Q: The target is a HicB-like antitoxin domain-containing protein from a viral metagenome.

Target sequence: MTYVYVVIENGDPYPAVYTSFAVAVSAAKVRHAETIIEELLEADGEPICSDLDVPENEITGKTLLYVEKGIHIEICKLPITSV

Starting antibody Fv, numbered sequentially along each chain: VH: QVQLEQSGAEVKKPGSSVKVSCKASGPDFTDSYISWVRQAPGQGLEWMGRIRPSKGKANYAQKFQGRVTFTADKSTATSYMELRSLKSEDTAVYYCARSRIYNMGFIFDVWGLGTTVTVSS VL: DIVMTQSPLSLPVIPGEPASISCRSSQSLSIGGLGALLDWYLQKPGQSPQLLIYLVSKRFSGVPDRFSGSGSGTDFTLTISRVEAEDVGVYYCLQLSNSGLLTFGGGTKLEIK

This is the structural model for those sequences.
């Protein structure tokens, strides 16, 4: 069974599919890295809540990443099928 | 090419205040931070904090909270660091540096030449 | 409260030989899952600091390829594959914490034997 990974942010899919969980996570990191750093620099000493180093949920095939308030990312492991 | 020009050396008495200026010049004055870093004689670098001149918002290292104030004047491209209630251990070279987000990192890519502040009785 | 500890404090080196400088943090440097925002700076005698390496391992523009950085978690290393006379100075690591505060390491003085 061949699988691909799809990244969905606030209901909107990224414009690519990915060959592994690690590559899908990297896409989210690249997209939000500078936003996360800017929020950190403006946070007045409070820790930020975002965490992109979440282990893959192999039971459901759906892994949630959290960037910041209002940005929610789901990485879906989907089989390729001819039907 | 951005350059940072700092005000001249200062000699101060304990209990007084000092205000150091940092003027940015050159073609690319982007939305970045000015960070302040000091270095006591024979010692290492110590980050004091930063200001984002476009917003006027400053963040301070805990050690300096309440004793230092950063300000910026966008019309003159000049940032200021005021350190109050000076003590002899505040004798140091004070650097300003442009700091910014760069390729998913945070870097100090342009530095002033430093301003020597001497606090003596 | 992140403490950055550098070692050695002083590093005498013969020109042409490798050098390794260590920077250790009191806690893991991971920011929002991005990994560590850790830089290396060189302060040559009588000069302001200059950026060498950012984001643990990325060389800044114009930095010779004999400089490299590595590490993760709490342990980070700057490596100079072949030390040259112009590399003399004090090396500092700098980290950005998960609370937006920055901390320099205490410095490592590289000097020629």
């Amino acid at each position: 069974m061949t699988y691909v990974y799809v990244v969905i942010e606030n209901g909107d899919p990224y414009p690519a599919v990915y060959t592994s969980f690690a590559v899908a996570v990297s896409a989210a990191k690249v997209r939000h890295a500078e936003t996360i750093i800017e929020e950190l620099l403006e946070a007045d000493g409070e820790p930020i809540c975002s965490d992109l180093d979440v282990p893959e949920n192999e039971i459901t095939g759906k892994t949630l990443l959290y960037v910041e308030k209002g940005i929610h990312i789901e990485i879906c492991k989907l089989p390729i099928t001819s039907v | 090419q951005v350059q940072l020009e700092q005000s001249g050396a200062e000699v101060k008495k304990p209990g007084s205040s000092v205000k150091v200026s940092c003027k940015a010049s050159g073609p690319d004055f982007t939305d970045s931070y000015i960070s302040w870093v000091r270095q006591a004689p024979g010692q290492g670098l110590e980050w004091m904090g930063r200001i984002r001149p476009s917003k006027g918002k400053a963040n301070y290292a805990q050690k300096f909270q309440g004793r230092v104030t950063f300000t910026a004047d966008k019309s003159t491209a000049t940032s200021y660091m005021e350190l109050r209630s000076l003590k002899s251990e505040d004798t140091a070279v004070y650097y300003c540096a442009r700091s910014r987000i760069y390729n998913m990192g945070f870097i100090f890519d342009v530095w002033g030449l430093g301003t020597t502040v001497t606090v003596s009785s | 409260d992140i403490v950055m500890t550098q070692s050695p404090l002083s590093l005498p080196v013969i020109p042409g030989e490798p050098a390794s400088i260590s920077c250790r943090s009191s806690q893991s440097l991971s920011i929002g899952g991005l990994g560590a925002l850790l830089d290396w700076y060189l302060q040559k005698p009588g000069q302001s600091p200059q950026l060498l390496i950012y984001l643990v391992s990325k060389r800044f523009s114009g930095v010779p390829d004999r400089f490299s950085g590595s590490g993760s978690g709490t342990d980070f290393t700057l490596t100079i594959s072949r030390v040259e006379a112009e590399d003399v100075g004090v090396y500092y690591c700098l980290q950005l914490s998960n609370s937006g505060l920055l901390t320099f390491g205490g410095g490592t003085k590289l000097e020629i034997k």

A: All structures and binding outcomes here are computed predictions, with no measurements behind them.

Q: Light-chain Gly32 makes a backbone-to-backbone hydrogen bond with target Leu52. By your best estimate, does G32Q strengthen, weaken or preserve binding?

A: Preserves it, by this estimate, so the starting design remains the reference. Gln32 trades that bond for packing against target Ile36 and Ile48, perhaps an even exchange.

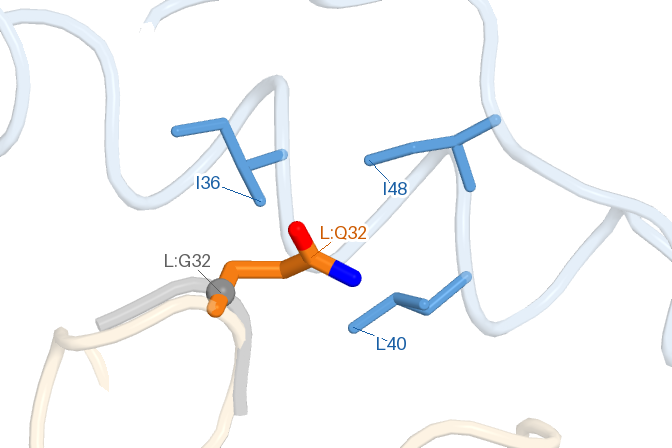
Light-chain G32Q, old residue gray and new orange, with target Ile36, Leu40 and Ile48 in blue. In every panel, a dashed line is a polar contact in that particular model; some don't hold up in repeat predictions, and the text doesn't count them.

Q: Heavy-chain Arg52 forms salt bridges with target Glu38 and Glu42, and heavy-chain Phe106 rests on target Leu41. How is binding affected by R52K with F106Y?

A: It isn't, really, in the prediction. Both replacements keep those contacts while nearby polar bonds reshuffle. Conserving the charge and the ring probably suffices.

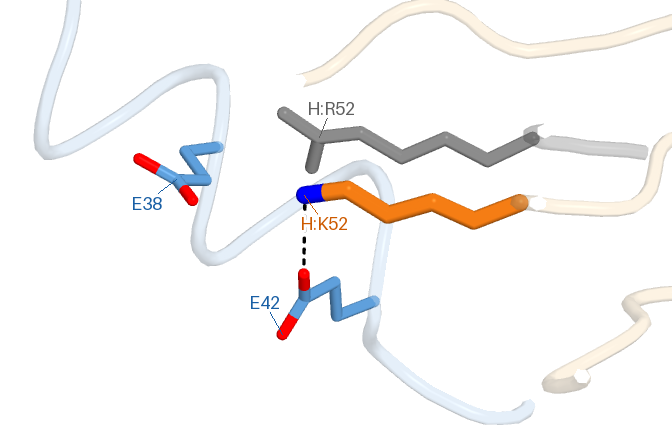
Heavy-chain R52K with target Glu38 and Glu42.

Q: Light-chain Gly100 grazes target Leu40. Would G100A be a stronger or weaker candidate?

A: Stronger, the prediction suggests, and this mutant becomes the reference. Ala100 packs against Leu40, its methyl probably filling a small hydrophobic gap. Heavy-chain Lys57 also gains a salt bridge to target Glu42, while heavy-chain Arg50 stops packing against target Leu41.

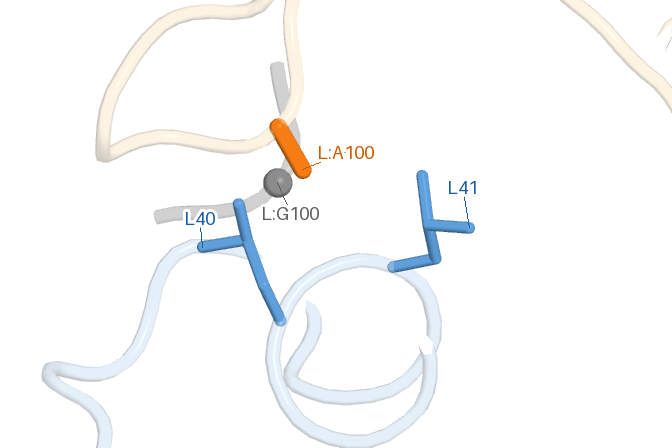
Light-chain G100A with target Leu40 and Leu41.

Q: Heavy-chain Ile101 nestles among target Glu34, Ile37, Glu38 and Leu41. What is your estimate for I101W?

A: It greatly weakens predicted binding. Trp101 touches target Ala33, Glu34 and Ile37 but leaves Glu38 and Leu41. Heavy-chain Asn103 and Lys57 lose their bonds to target Glu34 and Glu42, respectively. The indole seems too bulky for this spot on the helix.

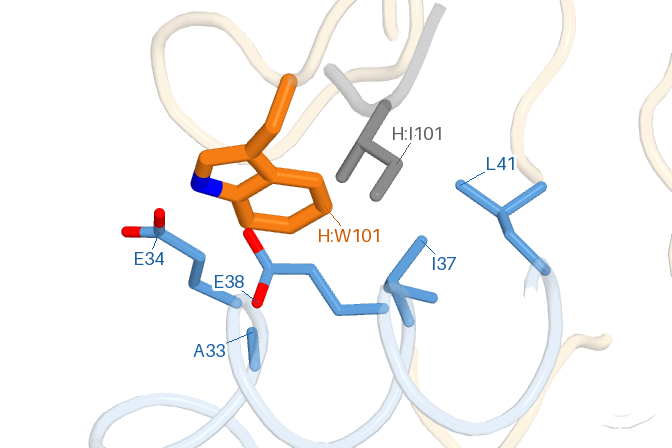
Heavy-chain I101W with target Ala33, Glu34, Ile37, Glu38 and Leu41.

Q: The backbone of light-chain Gly33 hydrogen-bonds to target Lys29. How does G33P affect binding?

A: Negatively, as modelled. Pro33 keeps that bond and adds packing against target Ile36 and Leu52, but light-chain Gly32 loses its bond to Leu52, and heavy-chain Lys57 both salt bridges. Proline may restrict the loop's shape unfavorably.

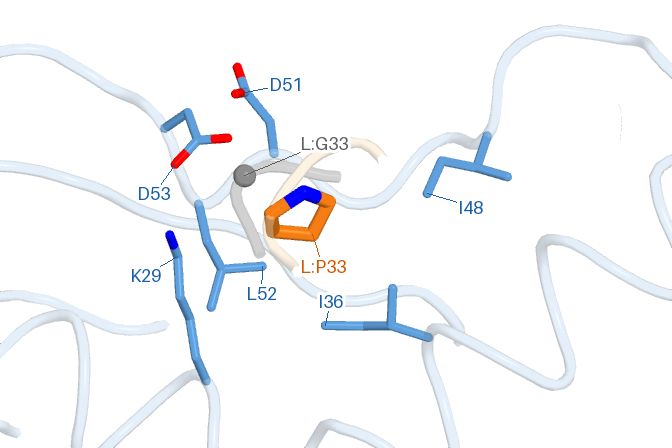
Light-chain G33P with target Lys29, Ile36 and Leu52.

Q: Light-chain Leu37 lies against target Ile37. Would L37G be stronger or weaker?

A: Much weaker, by prediction. Glycine makes no lasting contact, and the backbones of heavy-chain Asn103 and Met104 lose their hydrogen bonds to target Glu34. The leucine may both cover the target and brace CDR-H3.

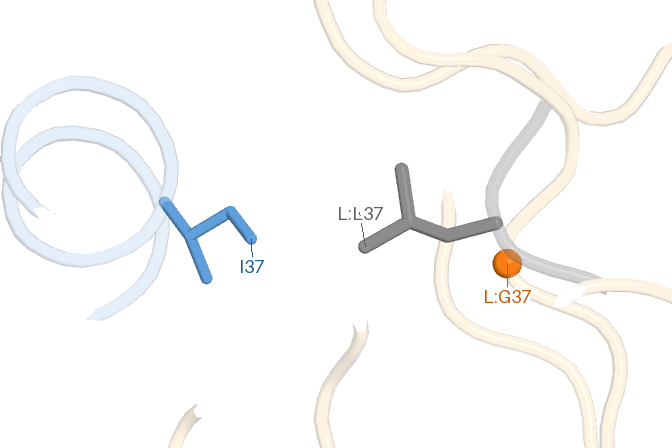
Light-chain L37G with target Ile37.

Q: Light-chain Leu34 packs against target Lys29, Ala33, Ile36 and Ile37, while light-chain Ser99 brushes target Leu40 and Gly45. Does L34Y with S99M strengthen, weaken or preserve binding?

A: Weakens it sharply, by this estimate. Met99 packs against target Leu40 and Leu41, but Tyr34 keeps only Ala33 and Ile37, and light-chain Gly32 loses its backbone bond. The ring may fit poorly, though neither mutation can be blamed alone.

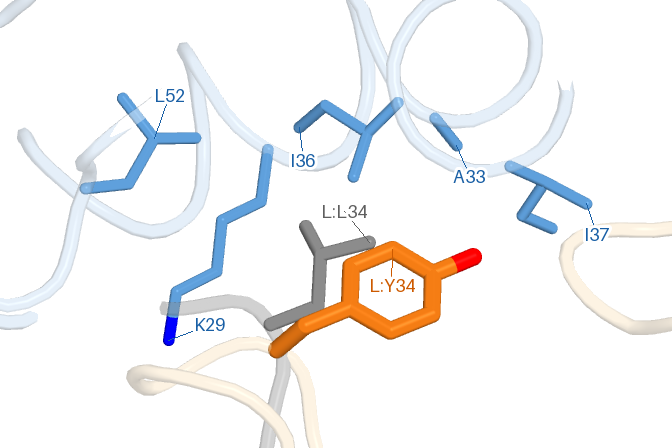
Light-chain L34Y with target Lys29, Ala33, Ile36 and Ile37.

Q: Heavy-chain Lys57 forms salt bridges with target Glu42 and Asp44 and bonds to the Glu42 backbone. How is binding affected by K57Q?

A: Hardly at all, as computed. Gln57 instead hydrogen-bonds to the backbone of target Leu41, which loses contacts with heavy-chain Arg50 and light-chain Leu96. The charge appears dispensable.

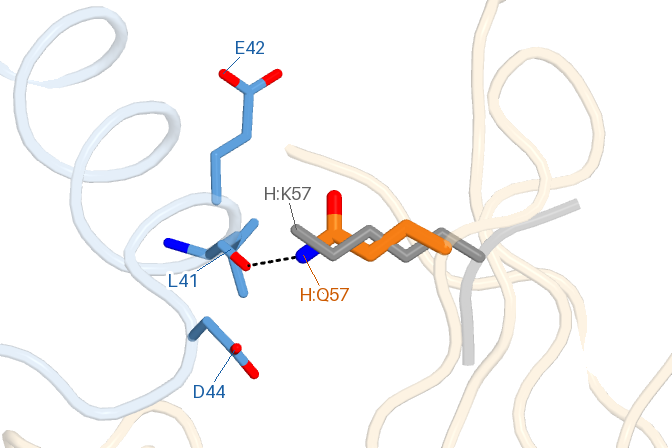
Heavy-chain K57Q with target Leu41, Glu42 and Asp44.

Q: Would K57R, replacing that same lysine beside target Glu42 and Asp44, be stronger or weaker?

A: Neither; it is predicted to be about equivalent. Arg57 only skims Glu42, again suggesting that those salt bridges add little.

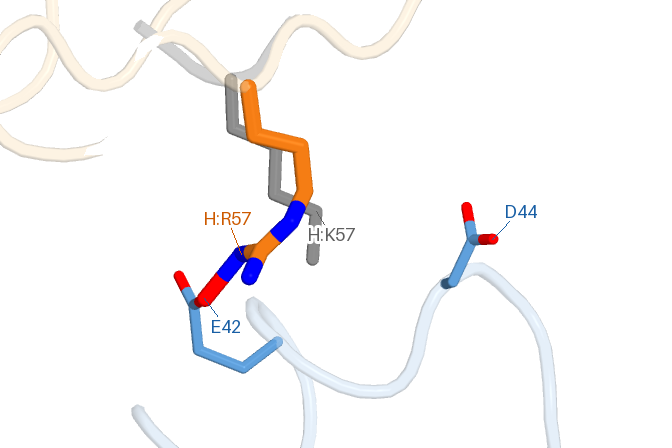
Heavy-chain K57R with target Glu42 and Asp44.

Q: What do you estimate for light-chain L34I, where leucine meets target Lys29, Ala33, Ile36 and Ile37?

A: Predicted binding is preserved. Ile34 gives up Lys29 but holds the three hydrophobic partners, which probably matter more.

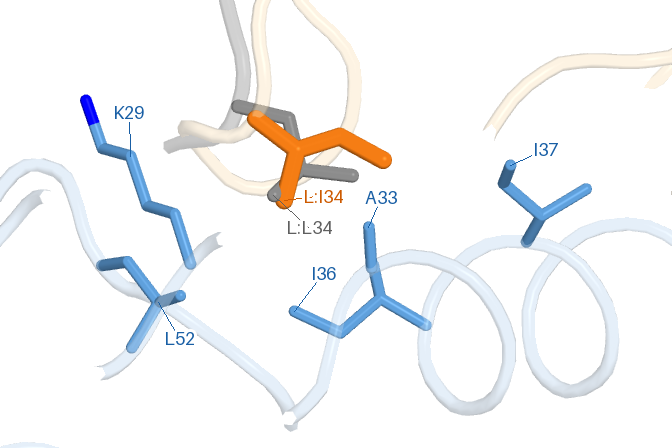
Light-chain L34I with target Lys29, Ala33, Ile36 and Ile37.

Q: And how does light-chain L34W, on that same patch, affect binding?

A: Negatively, in the prediction. Trp34 keeps all four partners and adds target Val30, yet light-chain Gly32 loses its backbone bond and heavy-chain Lys57 its salt bridges. The large ring may displace CDR-L1, offsetting the extra contact.

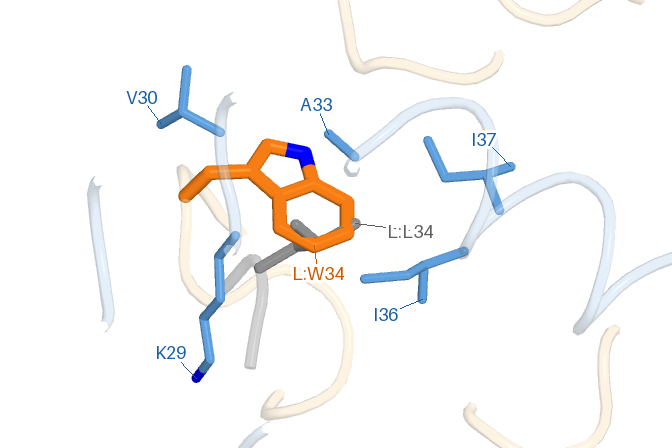
Light-chain L34W with target Lys29, Val30, Ala33, Ile36 and Ile37.

Q: Light-chain Leu96 covers target Leu40 and Leu41, and heavy-chain Lys57 pairs with target Glu42 and Asp44. Would L96Y with K57Y be stronger or weaker?

A: Far weaker, as modelled. Tyr96 retains only Leu40, Tyr57 just grazes Leu41 and Glu42, and heavy-chain Asn103 loses its bond to target Glu34. Since position 57 tolerates other mutations, L96Y is the likelier cause, though it is not isolated.

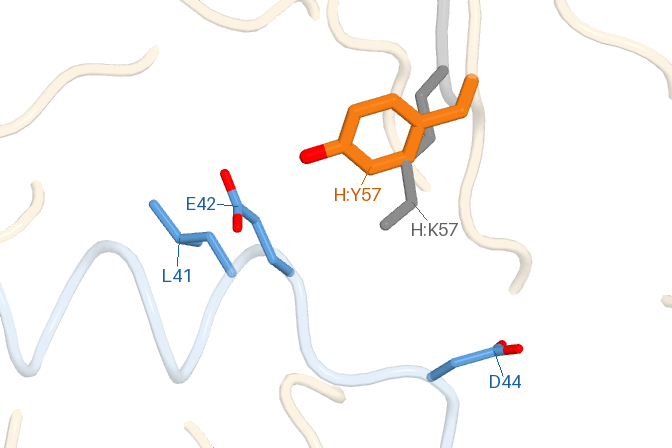
Heavy-chain K57Y with target Leu41, Glu42 and Asp44.

Q: Light-chain Gly33 bonds to target Lys29, and light-chain Leu37 touches target Ile37. What is your estimate for G33T with L37G?

A: Expected binding weakens greatly. Thr33 packs and hydrogen-bonds with target Lys29 and Asp53, but Gly37 loses contact and both CDR-H3 bonds to target Glu34 disappear. This resembles L37G alone, which could account for the drop.

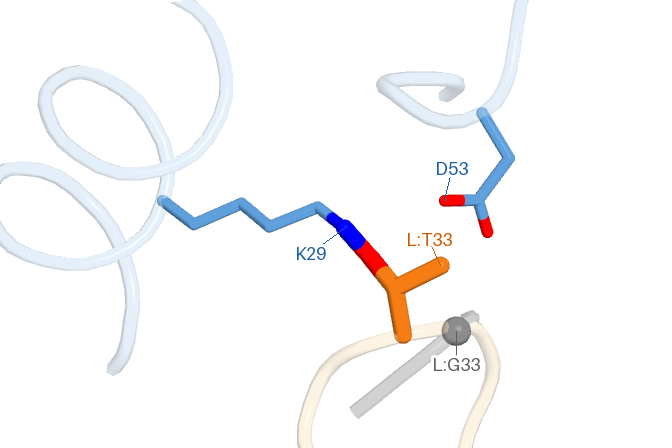
Light-chain G33T with target Lys29 and Asp53.

Q: Heavy-chain Tyr102 lightly touches target Glu34. How is binding affected by Y102N plus light-chain G33E, at the glycine bonded to target Lys29?

A: Very negatively, by prediction. Asn102 has no stable contact, Glu33 merely brushes target Ser26, and both backbone bonds to Glu34 go. Either mutation could be unsettling its loop.

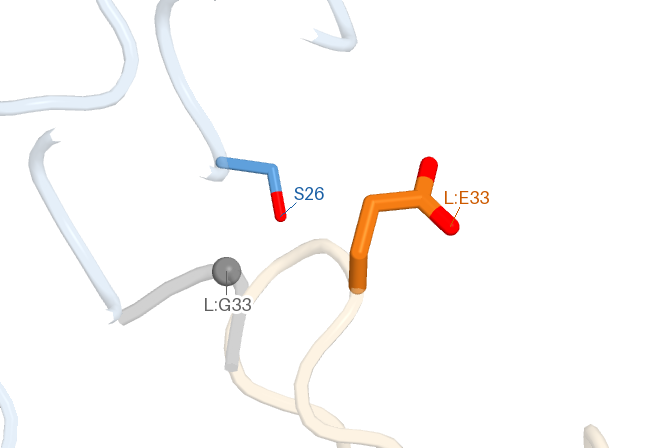
Light-chain G33E with target Ser26.

Q: Would light-chain L96A, shortening the leucine over target Leu40 and Leu41, be stronger or weaker?

A: Weaker, the prediction suggests. Ala96 reaches neither, and light-chain Ala100 loses its packing against Leu40. Light-chain Ser99 picks up contacts with both target leucines, apparently too little to replace the lost hydrophobic cover.

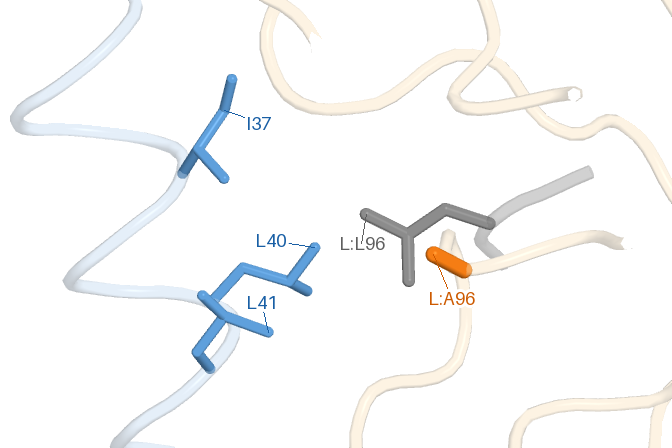
Light-chain L96A with target Ile37, Leu40 and Leu41.

Q: Light-chain Ala36 has no persistent target contact, and light-chain Ser97 scarcely reaches target Leu40. Does A36P with S97D strengthen, weaken or preserve binding?

A: Strengthens it, by this estimate, and both mutations join G100A in the reference. Pro36 still sits off the target and Asp97 only grazes Leu40, so the contacts don't explain the gain, and neither mutation earns sole credit.

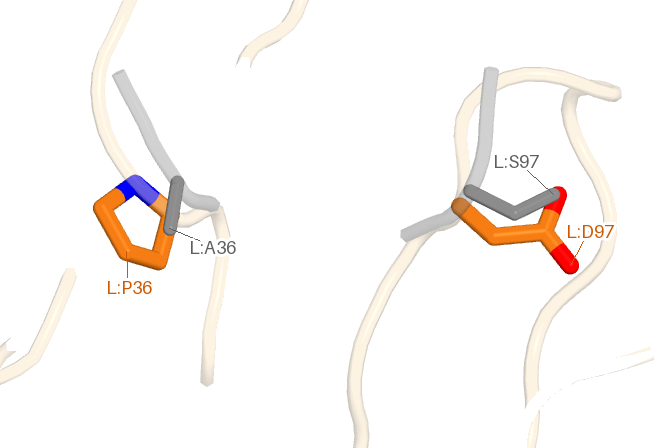
Light-chain A36P and S97D, with no target residue near enough to draw.

Q: Light-chain Gly32 bonds to target Leu52, and light-chain Leu34 covers target Lys29, Ala33, Ile36 and Ile37. How does G32E with L34G affect binding?

A: Negatively, as computed. Glu32 packs against target Ile48, Ser50 and Asp51 and bonds to the Leu52 and Asp53 backbones, but brings its negative charge near both aspartates. Gly34 only skims Lys29, which also loses its bond to light-chain Gly33. Repulsion, lost packing or both may be responsible.

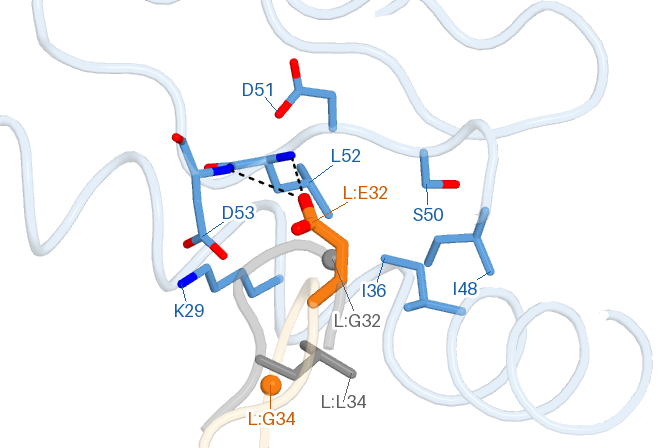
Light-chain G32E and L34G with target Lys29, Ile48, Asp51, Leu52 and Asp53.

Q: Which design is best overall?

A: The one carrying light-chain A36P, S97D and G100A, predicted to bind far better than the start.

Its sequence: VH: QVQLEQSGAEVKKPGSSVKVSCKASGPDFTDSYISWVRQAPGQGLEWMGRIRPSKGKANYAQKFQGRVTFTADKSTATSYMELRSLKSEDTAVYYCARSRIYNMGFIFDVWGLGTTVTVSS VL: DIVMTQSPLSLPVIPGEPASISCRSSQSLSIGGLGPLLDWYLQKPGQSPQLLIYLVSKRFSGVPDRFSGSGSGTDFTLTISRVEAEDVGVYYCLQLDNSALLTFGGGTKLEIK

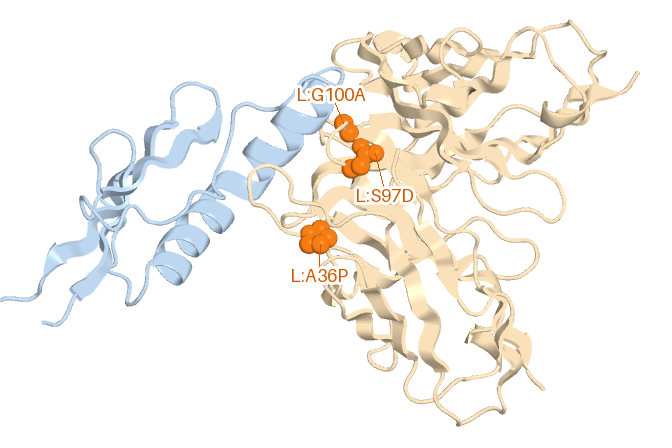
The final complex, target pale blue and binder pale orange, with mutated side chains as orange spheres.

Q: What does this target want from a binder?

A: The predictions favor closely fitting hydrophobic side chains along the helical face formed by target Ala33, Ile36, Ile37, Leu40 and Leu41. That means heavy-chain Ile101, light-chain Leu37 and Leu96, leucine or isoleucine at light-chain 34, and alanine over glycine at light-chain 100. Phenylalanine or tyrosine appears to serve at heavy-chain 106.

Around that core, they favor keeping the CDR-H3 backbone bonds to target Glu34. Arginine or lysine at heavy-chain 52 pairs with target Glu38 and Glu42, whereas heavy-chain 57 needs no charge. Light-chain Pro36 and Asp97 are favored together, for unclear reasons.

The predictions argue against bulky aromatics at heavy-chain 101 and light-chain 34, against trimming light-chain 37 or 96, and, less certainly, against tyrosine at light-chain 96 or an acid beside target Asp51 and Asp53. Glycine fares better than proline at light-chain 33, where extra contacts seem to matter less than the fit of the loop.